# Mutating a helical minibinder against a Kribbella recombinase family protein

The starting design was a 92-residue minibinder that laid two helices against a recombinase family protein from Kribbella, possibly a single domain of it.

Target: MTTEWTGAAVSGSSDAVRALLQAEGRPSAWTLGYVDATKMRRAELDAHLARIREYAERHQLSLIATYVDEPDGGGGGFQALRNRIETAAPSPVLVTTLAHLDPAAIDLEGRTTAETRRQYLQRQGTDVTEVFP

Starting binder: NDEEKKILKMMIIILEMIINELDARIGYLYRYKNRMKRKKKKAKYRGNASEEAEKALEEEEEEAKEEIKFLQKIIKILQKLISELMDELDEL

Backbone model:
Amino acid sequence: MTTEWTGAAVSGSSDAVRALLQAEGRPSAWTLGYVDATKMRRAELDAHLARIREYAERHQLSLIATYVDEPDGGGGGFQALRNRIETAAPSPVLVTTLAHLDPAAIDLEGRTTAETRRQYLQRQGTDVTEVFP
Amino acid sequence: NDEEKKILKMMIIILEMIINELDARIGYLYRYKNRMKRKKKKAKYRGNASEEAEKALEEEEEEAKEEIKFLQKIIKILQKLISELMDELDEL
């Protein structure tokens, strides 16, 4: 039930995709969002999600999904992001600040790795953008 | 023509919405799997779980892992279909 935070409804991805498909030529790269909410209350999480959405709208980025790590979720949001990146072409990732990517990466088996989440994304060739408060 | 382009774009949109729903389910399954693993470790540490309870938690974890793998395969098929539709759109 609580894992809906990673869904398209949070990102508004269908509206963004439609805007992209109205443009001439090939659509631009899909954009993803990520939030480490393990130490956040709900109102703070909502504010971070809104900032990512606002940045994407302002820069005309097609935000297709935002992945969220909740308390007690064991890194499931990052695992979902990792799964998306490894099954498709790399997409840029928006975070509010880079601090969200400071924790150790978690592999798909749930094991903590030596690299940080930022280092994982760099290794995948994934562009990361800070949207700043 | 323009109608064919609209149809291809709508098919791509629908597939992306389906992928996003499957991604949401995968995110839930990773969280669920991690919770079952944590419950199993807690039960072993306290020594208050029956052998049957531990086996049930392990089965839930394995079922989640298998569903994740299945959904990953479906997403890869859908991504490939989107790529083909994008190629067709470029040719129009």

Helix 1 supplied most of the interface, running from target L21 and W30, past Y67 and R84, to the glycine-rich loop around G74. Helix 2 added contacts with target R26, P27, N83 and A88. All structures here were computed rather than measured, so every effect on binding is a prediction.

Each variant was made from the incumbent, the best design up to that point, and compared with it. Mutations always refer to the binder.

## M17W, N20V, M86Y and D90N

Binder M17 rested on target S14, and N20 hydrogen-bonded to target R84 and the I64 backbone. On helix 2, M86 touched target P27 and D90 formed a salt bridge with target R26.

With all four mutations, the modelled complex seemed more loosely bound. No reliable placement emerged for the variant. Valine cannot make asparagine's side-chain hydrogen bonds, but the blame could not be assigned to one change.

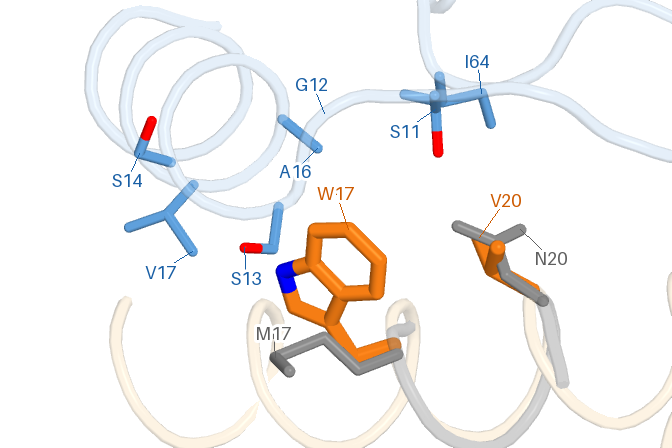
N20V and M17W near target S14, V17 and I64, with old side chains gray, new ones orange and target residues blue. Each close-up shows one of several predicted models, with close polar atoms joined by dashes; a bond that most other predictions lack is treated as absent in the text.

## Y28K

Binder Y28, on helix 1, had no persistent partner on the target.

The Y28K mutation compromised predicted affinity. Lysine formed a salt bridge with target E4, but binder E16 lost its hydrogen bond to target W30, and binder Y30 lost contact with target A80. The new charge pair apparently did not repay those losses.

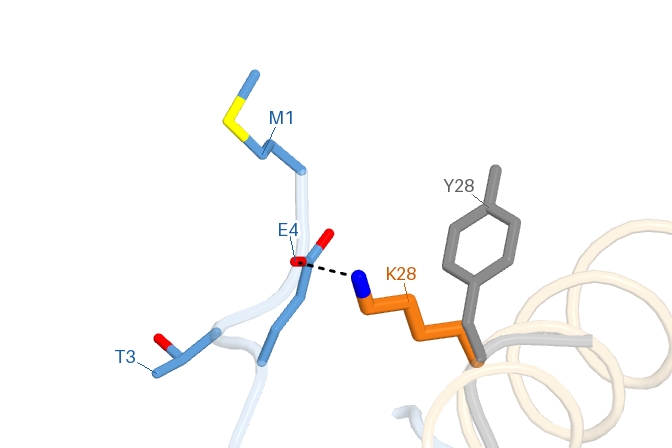
Y28K beside target M1, T3 and E4.

## D23K

Binder D23, midway along helix 1, hydrogen-bonded to target Y67 and formed a salt bridge with target R84.

Should D23K be made, the prediction ran, recognition of the target would deteriorate sharply. The variant could not be placed with confidence. Reversing the charge beside an arginine probably turned attraction into repulsion.

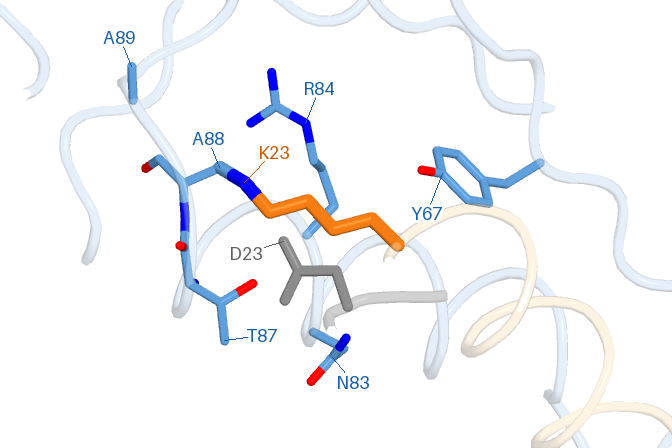
D23K with target Y67, N83 and R84.

## Y30F

Binder Y30 lay against target G76, Q79, A80 and L108.

With Y30F, the modelled complex seemed more tightly bound, and this variant became the incumbent. Phenylalanine kept target Q79, A80 and L108 and exchanged G76 for N83, while binder M86 left target P27. The tyrosine hydroxyl had made no hydrogen bond to the target, so a plain nonpolar ring may have suited the patch better.

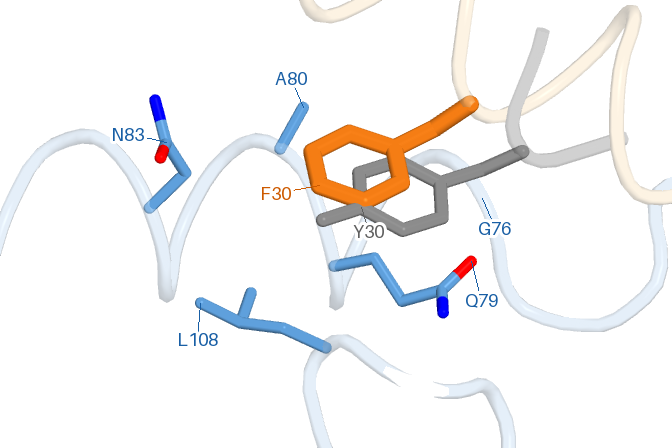
Y30F among target G76, Q79, A80, N83 and L108.

## G27H

Binder G27, one helical turn from F30, only grazed target A80.

The G27H mutation boosted predicted affinity and was carried forward. Histidine pressed against target Y67 and A80 and hydrogen-bonded to the V68 backbone, probably filling space that glycine had left empty. The binder shifted, adding contacts that included a salt bridge from its R31 to target E70, although its R38 lost a hydrogen bond to the target D72 backbone.

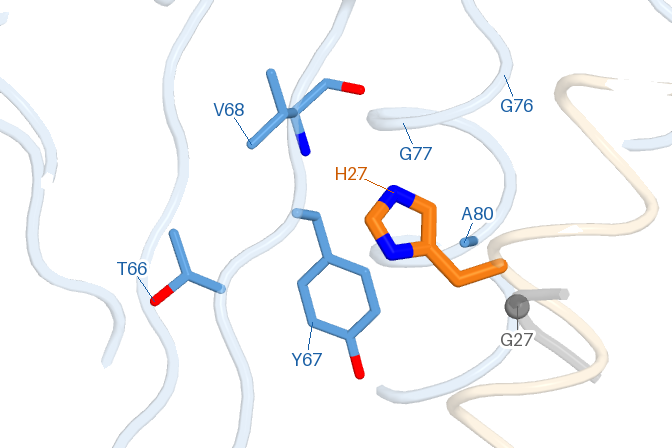
G27H near target Y67, V68 and A80.

## I75M

Binder I75, on helix 2, brushed target T87.

Were I75M made, recognition was predicted to continue essentially unaltered, so the incumbent stayed. Methionine only skimmed target N83, R84 and T87. Binder Q79 gained a hydrogen bond to the target A89 backbone while H27 lost its bond to target V68, changes that may have cancelled out.

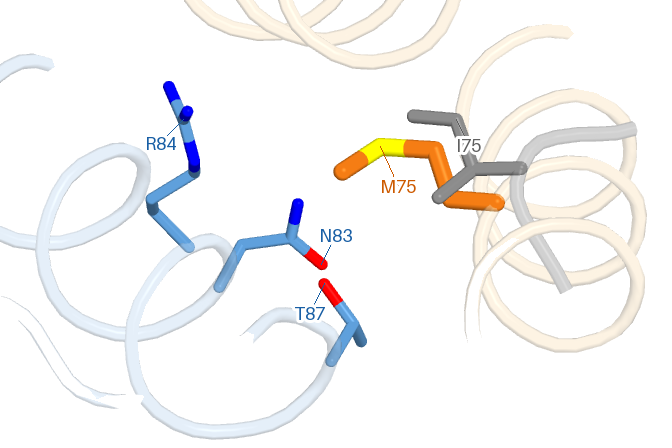
I75M facing target N83, R84 and T87.

## M86Q

In the incumbent, binder M86 leaned on target R26.

With M86Q, the modelled complex seemed about as tightly bound, and the mutation was not adopted here. Glutamine made no lasting contact, suggesting that the methionine had contributed little.

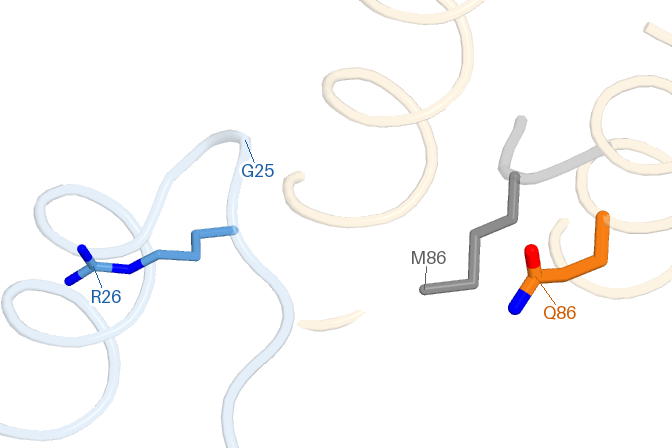
M86Q near target G25 and R26.

## I13F, D23W, N34T and L89Y

Binder I13 touched target V17, L20 and L21, and D23 held target Y67 and R84. Binder N34 hydrogen-bonded to target Q79 and the backbone of G73 and G74, while L89 had no regular partner.

These mutations severely compromised predicted affinity. In an altered pose, F13 met target A16, V17 and L20, and Y89 grazed target G25. W23 lay against target N83, R84 and T87 without aspartate's polar bonds, and T34 touched target G74 without hydrogen bonding. Losing both polar anchors was a plausible cause, though neither loss was isolated.

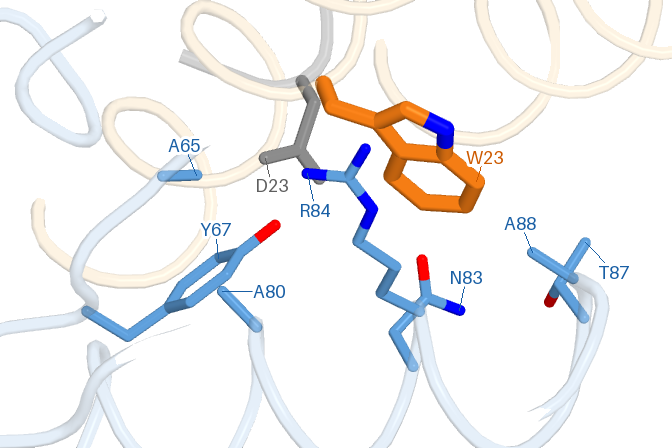
D23W with target Y67, N83, R84 and T87.

## E3N, N20R, R38K and I75L

Binder E3 had no stable target contact, and N20 bridged target I64 and R84. Binder R38 paired with target D72, and I75 brushed target T87.

With these changes, recognition was expected to deteriorate greatly. The binder moved, with N3 still unengaged, K38 retaining the salt bridge and L75 grazing target N83. R20 touched target I64 but lost asparagine's hydrogen bonds. A long, positive side chain near target R84 was the likeliest, though unproven, culprit.

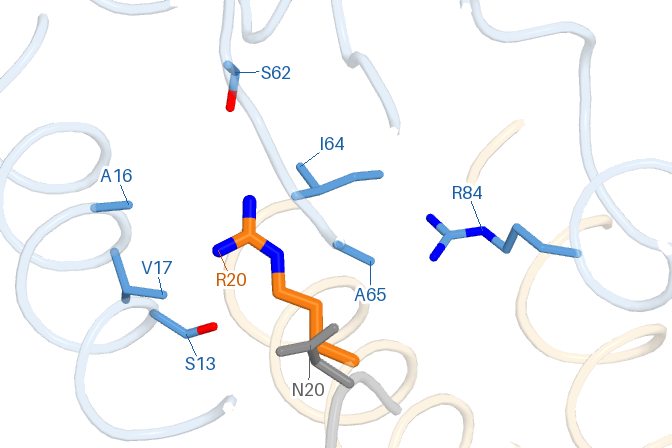
N20R near target S13, I64 and R84.

## E16H

Binder E16 rested against target W30.

With E16H, the modelled complex seemed about as tightly bound, and the incumbent stood. Histidine reached target L20 and P27 as well as W30. In the adjusted pose, binder I12 met target G25, but N20 no longer nestled against target I64, perhaps offsetting the gains.

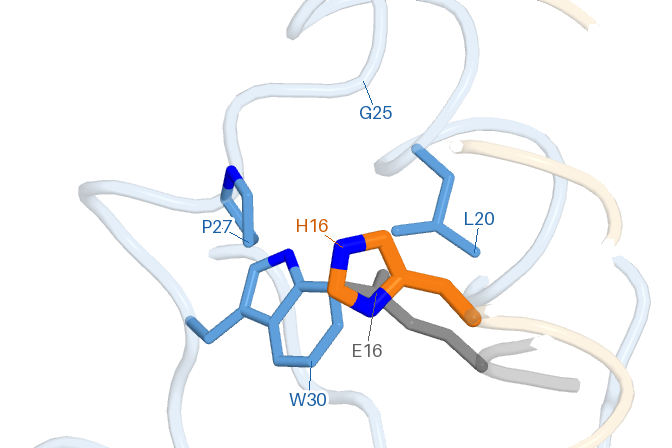
E16H beside target L20, P27 and W30.

## E3R, E16D, N34F and R35L

Binder E3 and R35 lacked consistent partners, E16 touched target W30, and N34 hydrogen-bonded to the target's glycine-rich loop and Q79.

The mutations greatly compromised predicted affinity. R3, D16 and L35 made no lasting contacts, and F34 covered target G73 and G74 without hydrogen bonds. The binder also shifted, breaking its N20 bond to target I64. Weakening several points along helix 1 together may explain the size of the loss.

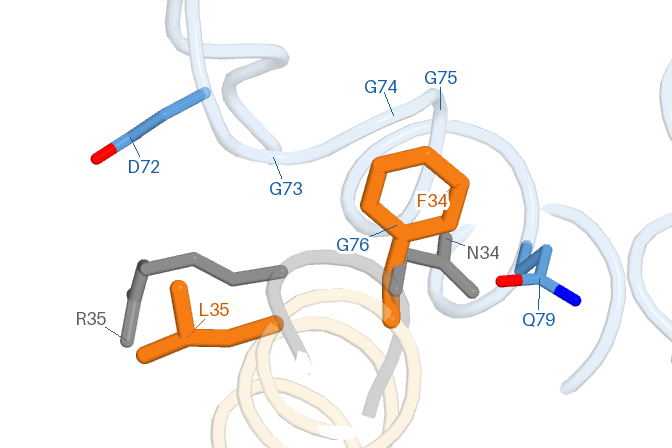
N34F and R35L by target D72, G73, G74 and Q79.

## K9L, E16N, M17F and N34H

Binder K9 grazed target L21, and M17 grazed target V10 and V17. Binder E16 lay on target W30, and N34 gripped target G73, G74 and Q79.

Should this set be introduced, recognition was predicted to deteriorate. L9 lost contact, while N16 kept target W30 and F17 brushed it. H34 preserved hydrogen bonds to target G74 and Q79, but not G73. Repositioning also cost the salt bridge from binder R38 to target D72, leaving no single explanation.

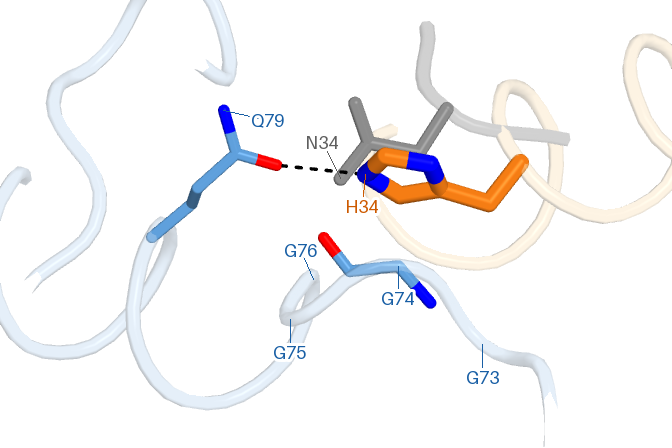
N34H with target G73, G74 and Q79.

## N20T

Binder N20 sat against target I64, hydrogen-bonding to its backbone and to target R84.

With N20T alone, the modelled complex seemed more loosely bound. Threonine made only glancing contacts, and the displaced binder also lost the bond from H27 to target V68. Asparagine's amide can donate and accept hydrogen bonds at a reach that threonine, like valine and arginine earlier, apparently could not match.

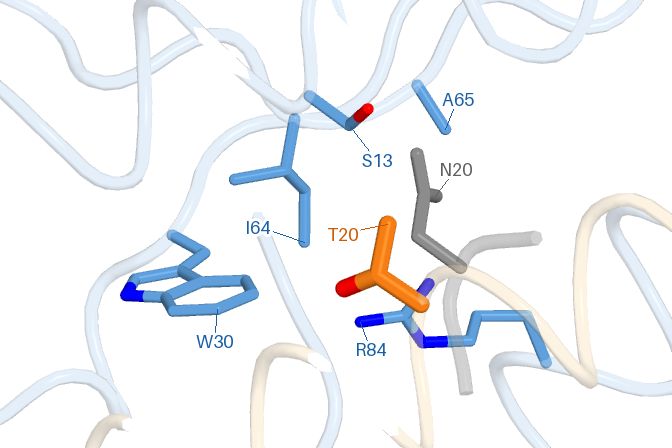
N20T among target S13, W30, I64 and R84.

## N34I

Binder N34 hydrogen-bonded to target Q79 and the backbone of G73 and G74.

The N34I mutation compromised predicted affinity. Isoleucine touched both glycines but could not hydrogen-bond to them, and binder R38 traded its salt bridge with target D72 for a bond to the P71 backbone. Glycine leaves backbone groups exposed, which probably favored a small polar partner.

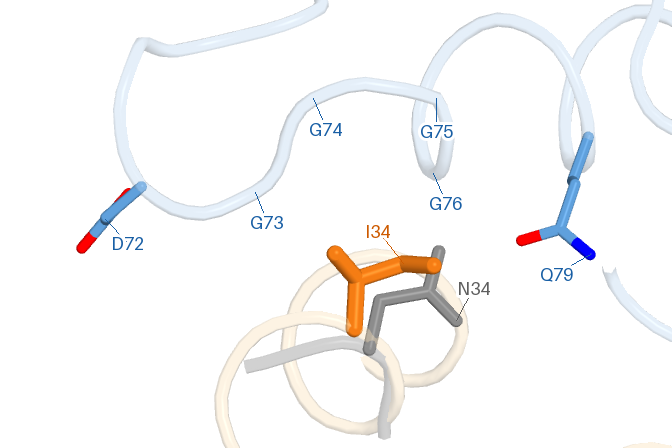
N34I against target G73, G74 and Q79.

## L89M

Binder L89, near the end of helix 2, did not consistently reach the target.

Were L89M made, recognition was expected to remain much the same, so the incumbent was retained. Methionine was equally unengaged, consistent with a position outside the interface. As the binder resettled, its M17 gained target V17 and its R38 lost the salt bridge to target D72.

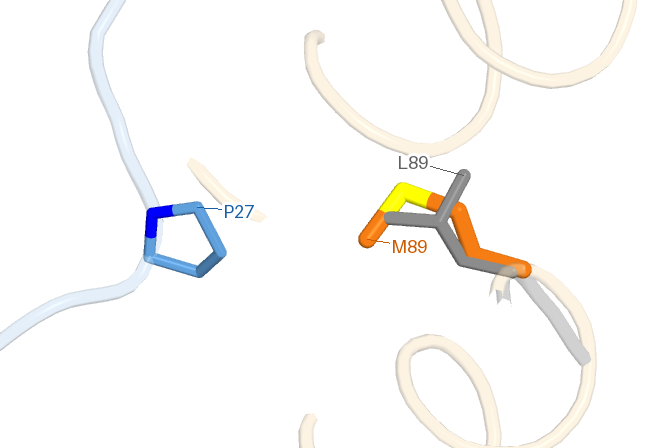
L89M near target P27, with the old binder laid onto the new pose.

## K9R, R31N, I74E and M86Q

Binder K9 grazed target L21, while R31 touched target G76 and paired with target E70. Binder I74 had no regular partner, and M86 leaned on target R26.

With these mutations, the modelled complex seemed more tightly bound, giving a new incumbent. N31 stayed against target G76, whereas R9, E74 and Q86 made no persistent contacts. In the new pose, binder R35 took over the salt bridge to target E70, M17 settled on target V17, and N34 drew against target G73. The benefit may have been indirect, and no single mutation could be credited, although M86Q alone had been neutral.

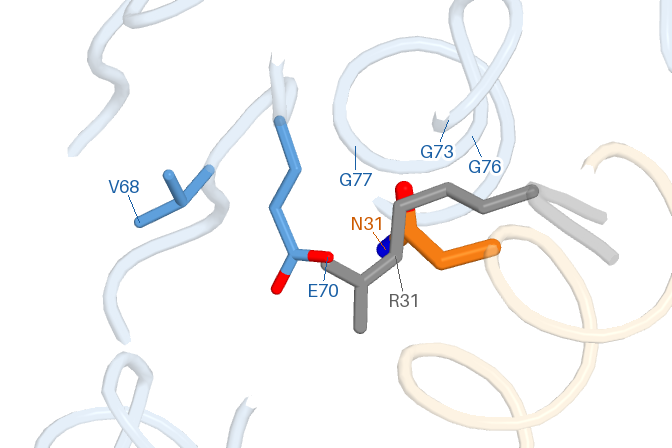
R31N near target V68, E70 and G76.

## The final design

The best design combined K9R, G27H, Y30F, R31N, I74E and M86Q. Its interface was modelled with confidence, and its predicted binding was far better than at the start.

Final binder: NDEEKKILRMMIIILEMIINELDARIHYLFNYKNRMKRKKKKAKYRGNASEEAEKALEEEEEEAKEEIKFLQKEIKILQKLISELQDELDEL

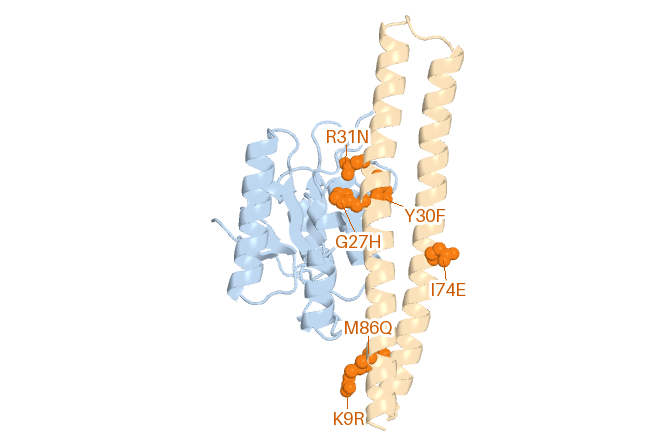
The final complex, with the target pale blue, the binder pale orange and side chains that differ from the start as orange spheres.

## What the target wants

The predictions favored a row of well-matched side chains along binder helix 1: an amide at 20 bridging target I64 and R84, an acid at 23 for target Y67 and R84, and an amide at 34 for the glycine-rich loop and target Q79. Between them, histidine at 27 reached the target V68 backbone, and phenylalanine at 30 covered target G76, Q79 and A80. Arginines at 35 and 38 complemented target E70 and D72, though neither was tested alone.

Single substitutions at binder positions 16, 75, 86 and 89 made little predicted difference. The models argued against a positive charge facing target R84, against replacing either anchoring asparagine, and against gaining a peripheral salt bridge at the expense of existing contacts.